# Mutating a minibinder against a Flavobacterium peptidyl-prolyl cis-trans isomerase

Target, peptidyl-prolyl cis-trans isomerase from Flavobacterium: METNKADEVKYKQVEEENVSRFAKLKAESLKLPSGLMMKLMTKGSGKKPISGSNVFVHYAGFLENGKLFDSSIEEISRKFGKFDQNRADAHQYTPLPCVAGNYQFIPGFNEGVSKMNFGDKAILFIPSNLAYGEAGAGNAIPPNANIIFEVELLEKM

Starting binder: DDDDERIKIAFIIFSLINAIIEYYEKNKVKKKKDREKIKKILEILAYLLSKLFGGKTASAALFMYKVKRIIEELSKPDD

All structures and binding effects here are computed, not measured, and may be mistaken.

## Step 1: I7T and K51A

Binder I7 rests on target F56 and M157, while the backbone of binder K51 hydrogen-bonds to target Q92. What happens with threonine and alanine in their places?

Prediction: The modelled interaction is about the same, so the starting binder remains the template, the best design so far. T7 keeps F56 but loses M157. A51 retains the Q92 bond, which needs no lysine side chain.

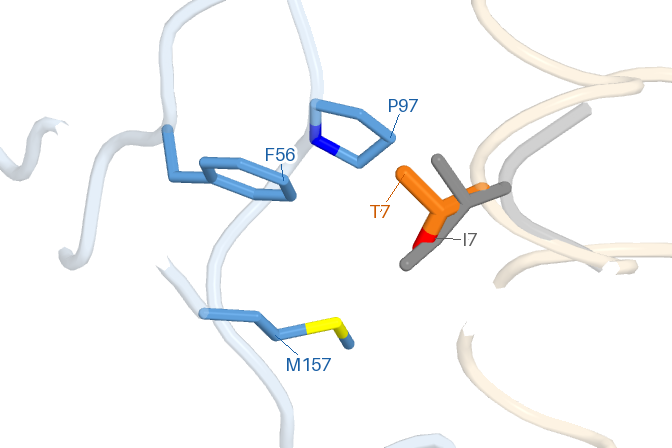
Binder I7T beside target F56, P97 and M157, with the old side chain gray, the new one orange and target residues blue. These views use one predicted model apiece and draw its polar contacts as dashes; some don't hold up in repeat predictions, and the text doesn't count them.

## Step 2: G55E, A58E and F63M

Binder G55 and A58 have no steady contacts, and F63 lies against target L96 and F105. What do two glutamates and a methionine do?

Prediction: They leave the modelled interaction essentially unchanged. E55 finds no partner, E58 reaches target D70 and A140, and M63 covers L96 and F105, suggesting that a flexible hydrophobic chain can replace the ring.

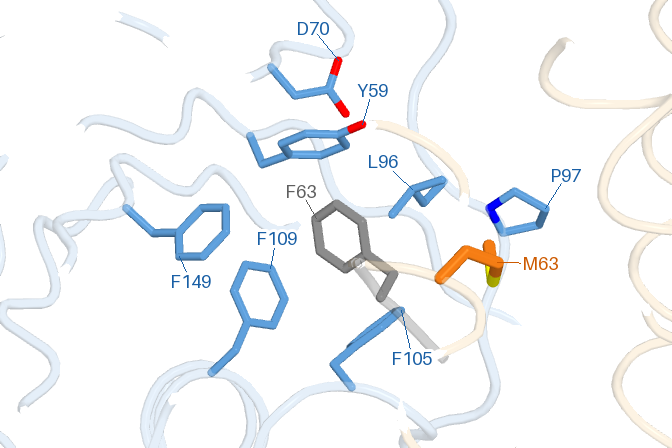
Binder F63M near target L96, P97 and F105.

## Step 3: F11T, N18Q and G54S

Binder F11 sits against target N54, F56, P97, C98 and V99. Binder N18 hydrogen-bonds to target Q104, and the G54 backbone to target Q92. How does changing all three play out?

Prediction: The modelled interaction gets weaker, with no reliable binding arrangement. Losing the ring from a largely nonpolar patch is a plausible cause, though the mutations are not separated.

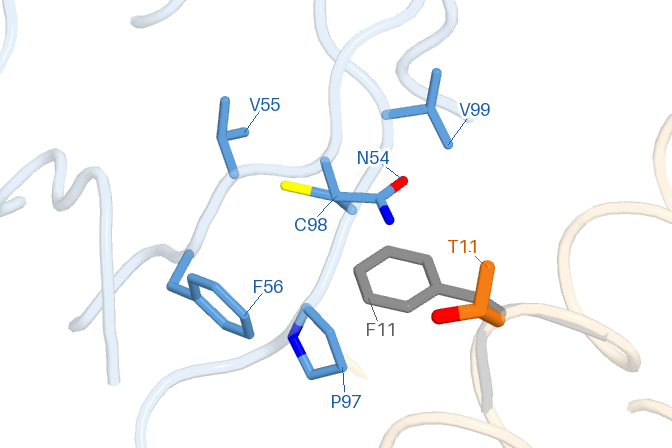
Binder F11T, laid onto the template's pose, near target F56, P97 and V99.

## Step 4: R6P and F11S

Binder R6 hydrogen-bonds to target T94 and the H91 backbone, and F11 covers the patch around target F56. What follows from proline and serine here?

Prediction: A weaker modelled interaction, with the binder's placement uncertain. Proline may disturb the first helix, and serine is probably too small and polar for the patch; either could be responsible.

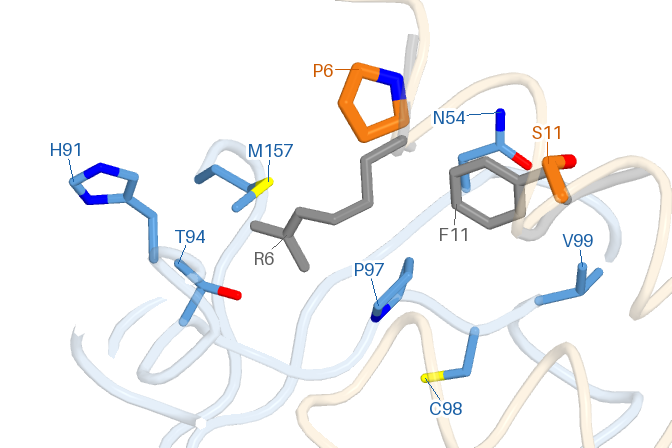
Binder R6P and F11S, laid onto the template's pose, near target H91, T94 and P97.

## Step 5: G55E

Binder G55 is a loop residue without steady target contact. Does glutamate alone matter here?

Prediction: The modelled interaction holds level. E55 also makes no lasting contact, which probably explains the indifference.

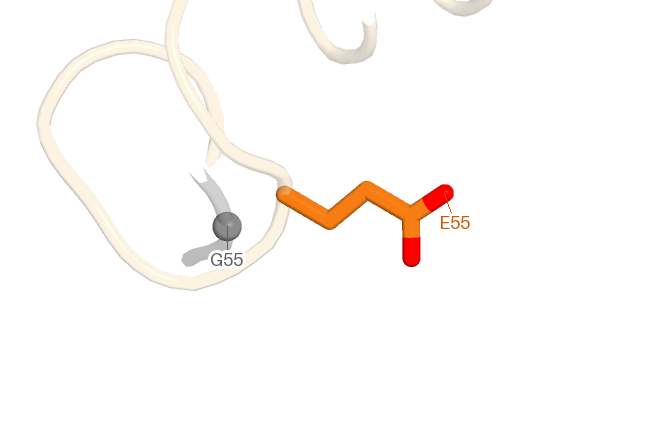
Binder G55E, with no target residue close enough to draw.

## Step 6: A58E

Binder A58, in the third helix, has no regular partner on the target. What does glutamate do by itself?

Prediction: Little changes in the modelled interaction. E58 only grazes target N139, apparently too lightly to count.

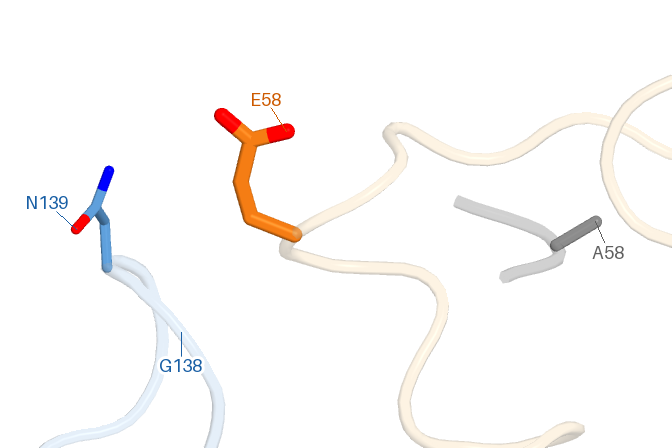
Binder A58E near target G138 and N139, with the old binder laid onto the new pose.

## Step 7: K68N

Binder K68, also in the third helix, brushes target G136. What if it becomes a shorter, neutral asparagine?

Prediction: The modelled interaction stays much as it was. N68 loses that touch, which seems to have contributed little.

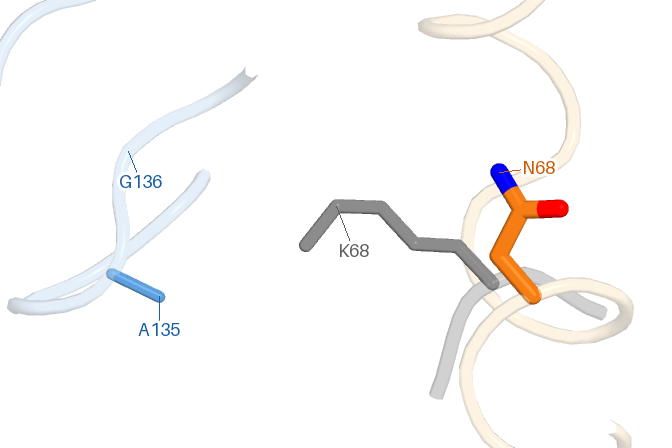
Binder K68N near target A135 and G136.

## Step 8: F11Y

Binder F11 nestles among target N54, F56 and P97 to V99. What does adding a hydroxyl to its ring do?

Prediction: It weakens the modelled interaction, and no dependable pose emerges. This isolates position 11. Tyrosine, like threonine and serine, brings a hydroxyl to a site that appears to favor a wholly nonpolar side chain.

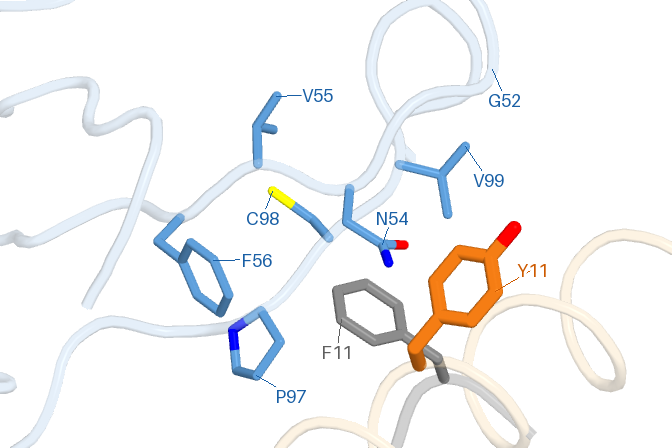
Binder F11Y near target N54, F56, P97 and V99.

## Step 9: F11Y, A61E and Y65F

Besides F11 on its patch, binder A61 lightly touches target Y132 and A137, and binder Y65 lies on target F105, I106 and P107. How do these three mutations fare together?

Prediction: The modelled interaction is weaker, again without a trustworthy pose. F11Y alone does this too, so the other mutations cannot be judged.

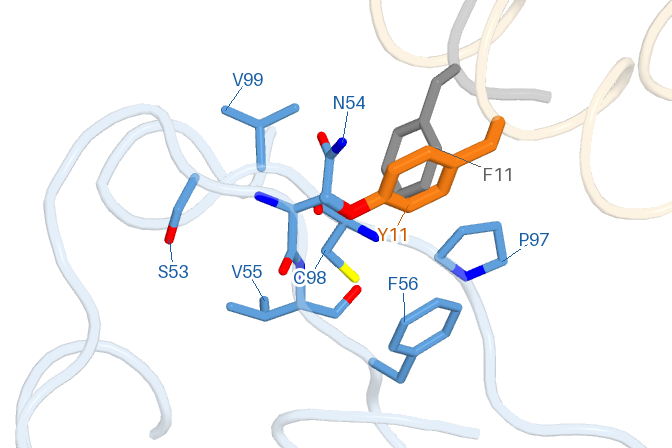
Binder F11Y near target F56, P97 and C98.

## Step 10: G54P and K66R

The backbone of binder G54 bonds to target Q92, and binder K66 just reaches target Q104. What do proline and arginine bring?

Prediction: No appreciable shift in the modelled interaction. P54 leans on Q92, and R66 lies against Q104 with a bond between their backbones. Binder R6 loses its bond to target T94, and binder K51 its bond to Q92, so gains and losses may cancel.

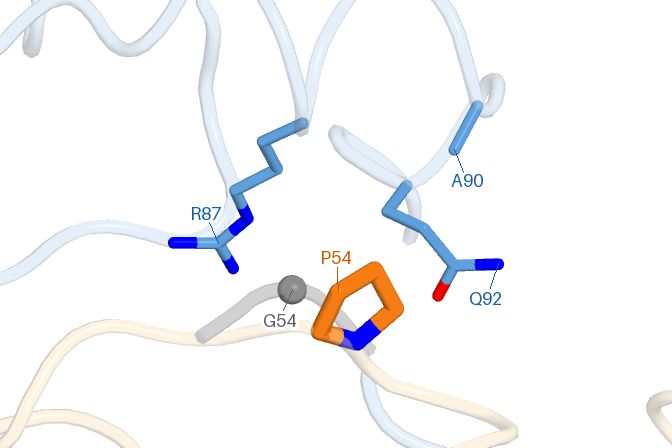
Binder G54P near target R87, A90 and Q92.

## Step 11: A61Y

Binder A61 skims target Y132 and A137. What happens with a large aromatic side chain?

Prediction: The modelled interaction is about as strong as before. Y61 settles against A137, so there seems to be room but little to gain.

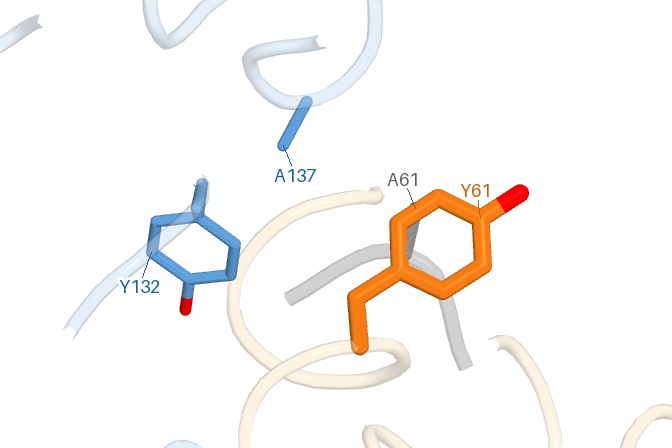
Binder A61Y beside target Y132 and A137.

## Step 12: S15K and S59R

Binder S15 and S59, in the first and third helices, make no steady contacts. What do long, positive side chains do there?

Prediction: The modelled interaction gets stronger, and this becomes the template. K15 hydrogen-bonds to target N54 and lies on V99. R59 forms a salt bridge with target D70, despite sitting near the like charge of R87. Binder N18 also engages target N102, while some backbone bonds to target Q92 and Y132 disappear. Longer reach probably helps, but neither mutation can be credited alone.

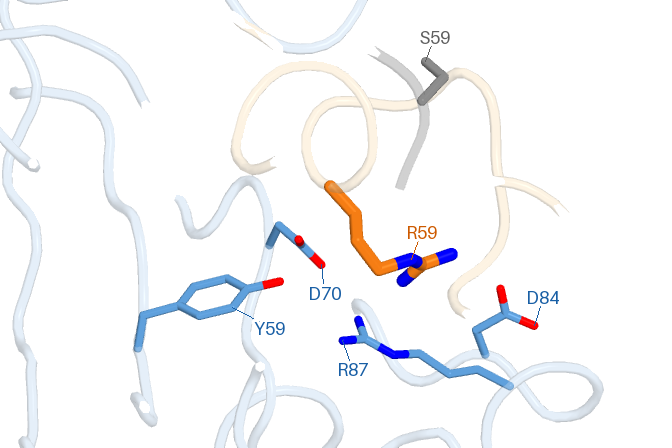
Binder S59R near target D70, D84 and R87, with the old binder laid onto the new pose.

## Step 13: D79N

Binder D79 ends the chain and has no steady target contact. Does removing its side-chain charge matter?

Prediction: The modelled interaction is effectively unaltered, probably because N79 also stays clear of the target.

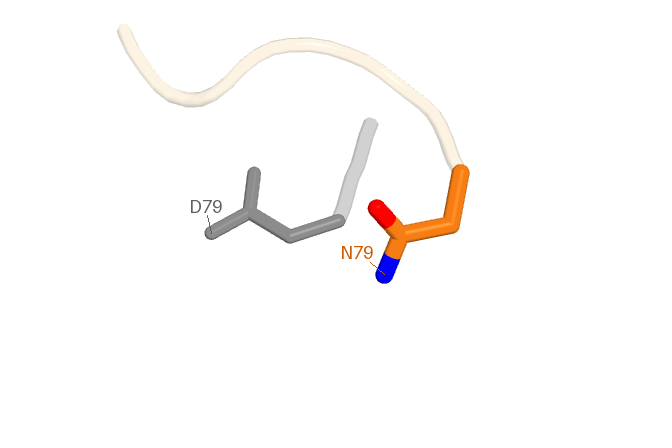
Binder D79N, with the old binder laid onto the new pose and no target residue close enough to draw.

## Step 14: A58E

In the current template, binder A58 touches target F69. What does glutamate do in this setting?

Prediction: It strengthens the modelled interaction and is carried forward. E58 lies against target F69, A140 and I141, and its backbone bonds to Y132. The same mutation was neutral in step 6, so K15 and R59 may have seated the binder where the longer side chain is useful.

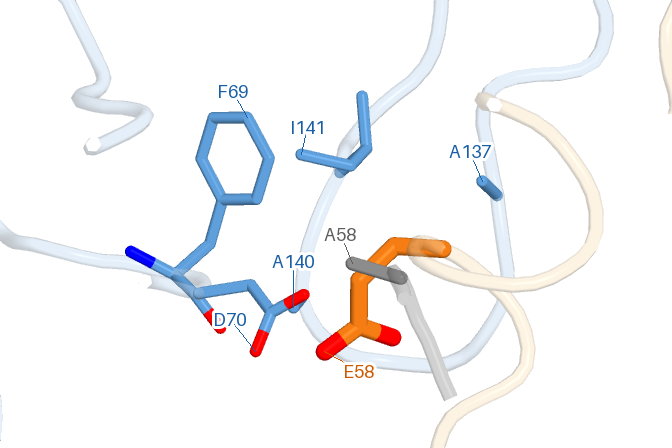
Binder A58E among target F69, A140 and I141.

## Step 15: L49I, G54P and F63M

Binder L49 and G54 have no steady contacts in this template, while F63 rests on target L96 and F105. What is their combined effect when mutated?

Prediction: A stronger modelled interaction, and all three join the template. I49 makes no contact, P54 grazes target Q92, and M63 keeps only L96. Binder E58 now hydrogen-bonds to the backbones of target N139 and A140, losing its Y132 bond, and binder R59 trades its salt bridge for a bond to Q92. The benefit may come from this repositioning, with no single mutation isolated.

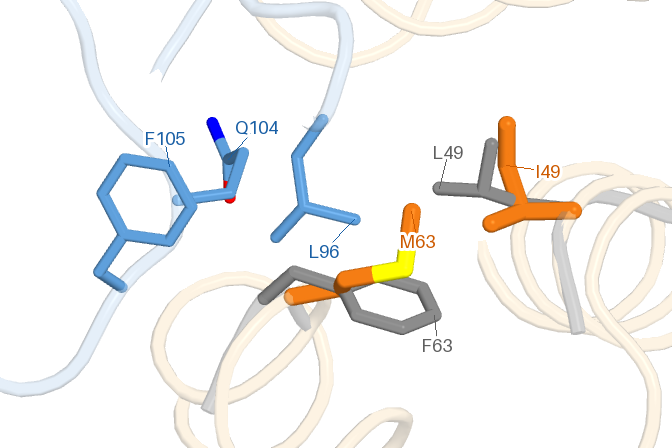
Binder F63M and L49I, with target L96, Q104 and F105.

## Step 16: D3P, F14M and T57K

Binder D3 brushes target H91, binder F14 lies on target Q104, and binder T57 meets target G138. How does the template respond to replacing them?

Prediction: Its modelled interaction stays comparable, and the mutations are not kept. P3 loses contact, M14 moves to target P97, and K57 still meets G138, seemingly an even exchange.

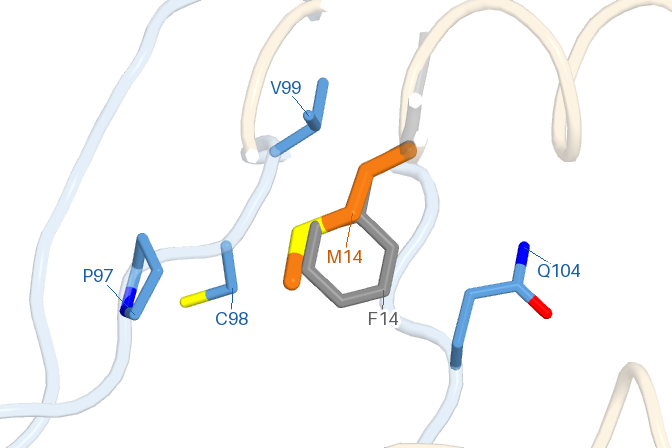
Binder F14M near target P97, C98 and Q104.

## Step 17: E58Q

Binder E58 lies on target F69, A140 and I141 and bonds to the N139 and A140 backbones. What does its neutral counterpart do?

Prediction: The modelled interaction gets much weaker, and no credible pose remains. Glutamine has nearly the same shape, so the carboxylate is implicated, probably as an acceptor for the loop's backbone NH groups. Alanine was tolerated in earlier templates, so this dependence may be specific to the present fit, or the amide may actively interfere.

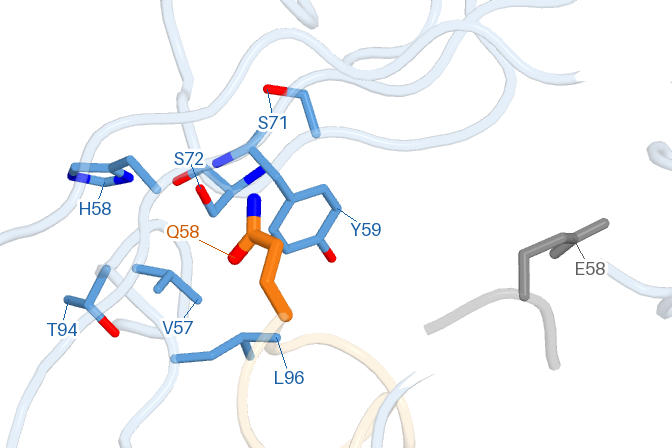
Binder E58Q, laid onto the template's pose, with target H58, Y59 and S71.

## Step 18: K15Y

Binder K15 bonds to target N54 and lies across V99. What happens with tyrosine?

Prediction: The modelled interaction weakens. Y15 keeps both contacts and adds a bond to the target G52 backbone, while binder V67 loses its backbone bond to target Q104. These contacts do not clearly explain the decline.

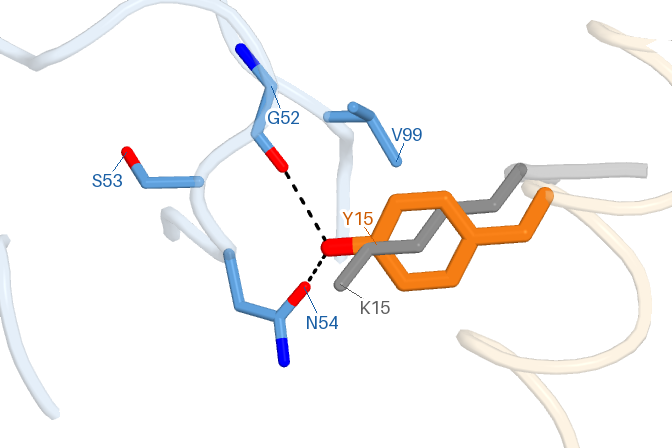
Binder K15Y near target G52, N54 and V99.

## Step 19: F14M and G55E

Binder F14 rests on target Q104, and binder G55 has no steady partner. What do methionine and glutamate do together?

Prediction: The pair makes the modelled interaction weaker. M14 shifts to target P97 and C98, and E55 meets target R87. Binder R59 loses R87 and Q92, and binder E58 loses its N139 bond. E55 may displace R59, although each mutation appeared earlier without a penalty.

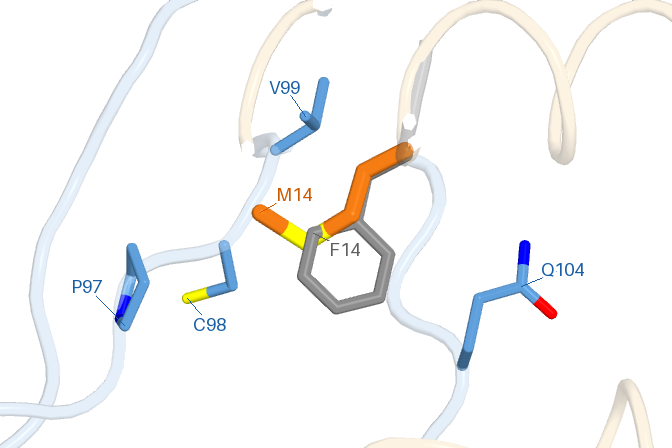
Binder F14M near target P97, C98, V99 and Q104.

## The resulting binder

The best design is the template from step 15: DDDDERIKIAFIIFKLINAIIEYYEKNKVKKKKDREKIKKILEILAYLISKLFPGKTERAALMMYKVKRIIEELSKPDD

It carries S15K, L49I, G54P, A58E, S59R and F63M. Its modelled interaction is far stronger than the starting binder's, and its interface is confidently predicted.

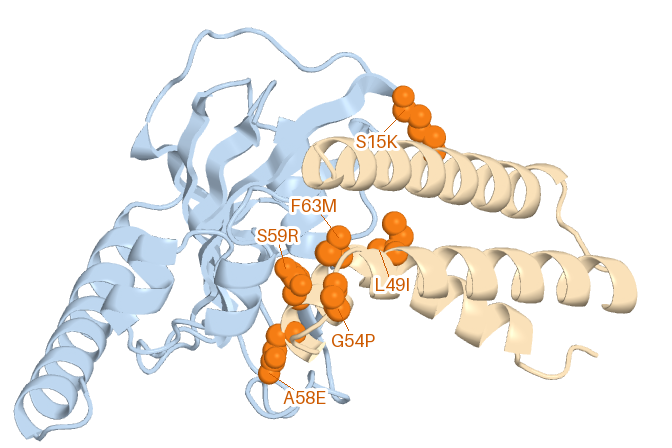
The whole final complex, with the target pale blue, the binder pale orange and side chains differing from the start as orange spheres.

## What this target wants from a binder

On the binder's first helix, the predictions favor phenylalanine at 11, against target F56, P97 and C98. Lysine suits binder position 15, reaching target N54 and V99, and binder N18 bonds to target N102 and Q104.

On the third helix, they favor glutamate at 58 for the backbone of target N139 and A140, in a design with arginine at 59 near target Q92. Binder L62, M63 and Y65 cover the hydrophobic surface around target L96, F105 and P107, and the backbone of binder residues 65 to 67 bonds to target Q104.

The predictions argue against hydroxyl-bearing residues at binder position 11, glutamine at 58, tyrosine at 15, and F14M combined with G55E. An added contact is not always a predicted gain, and a neutral mutation can matter once the template changes.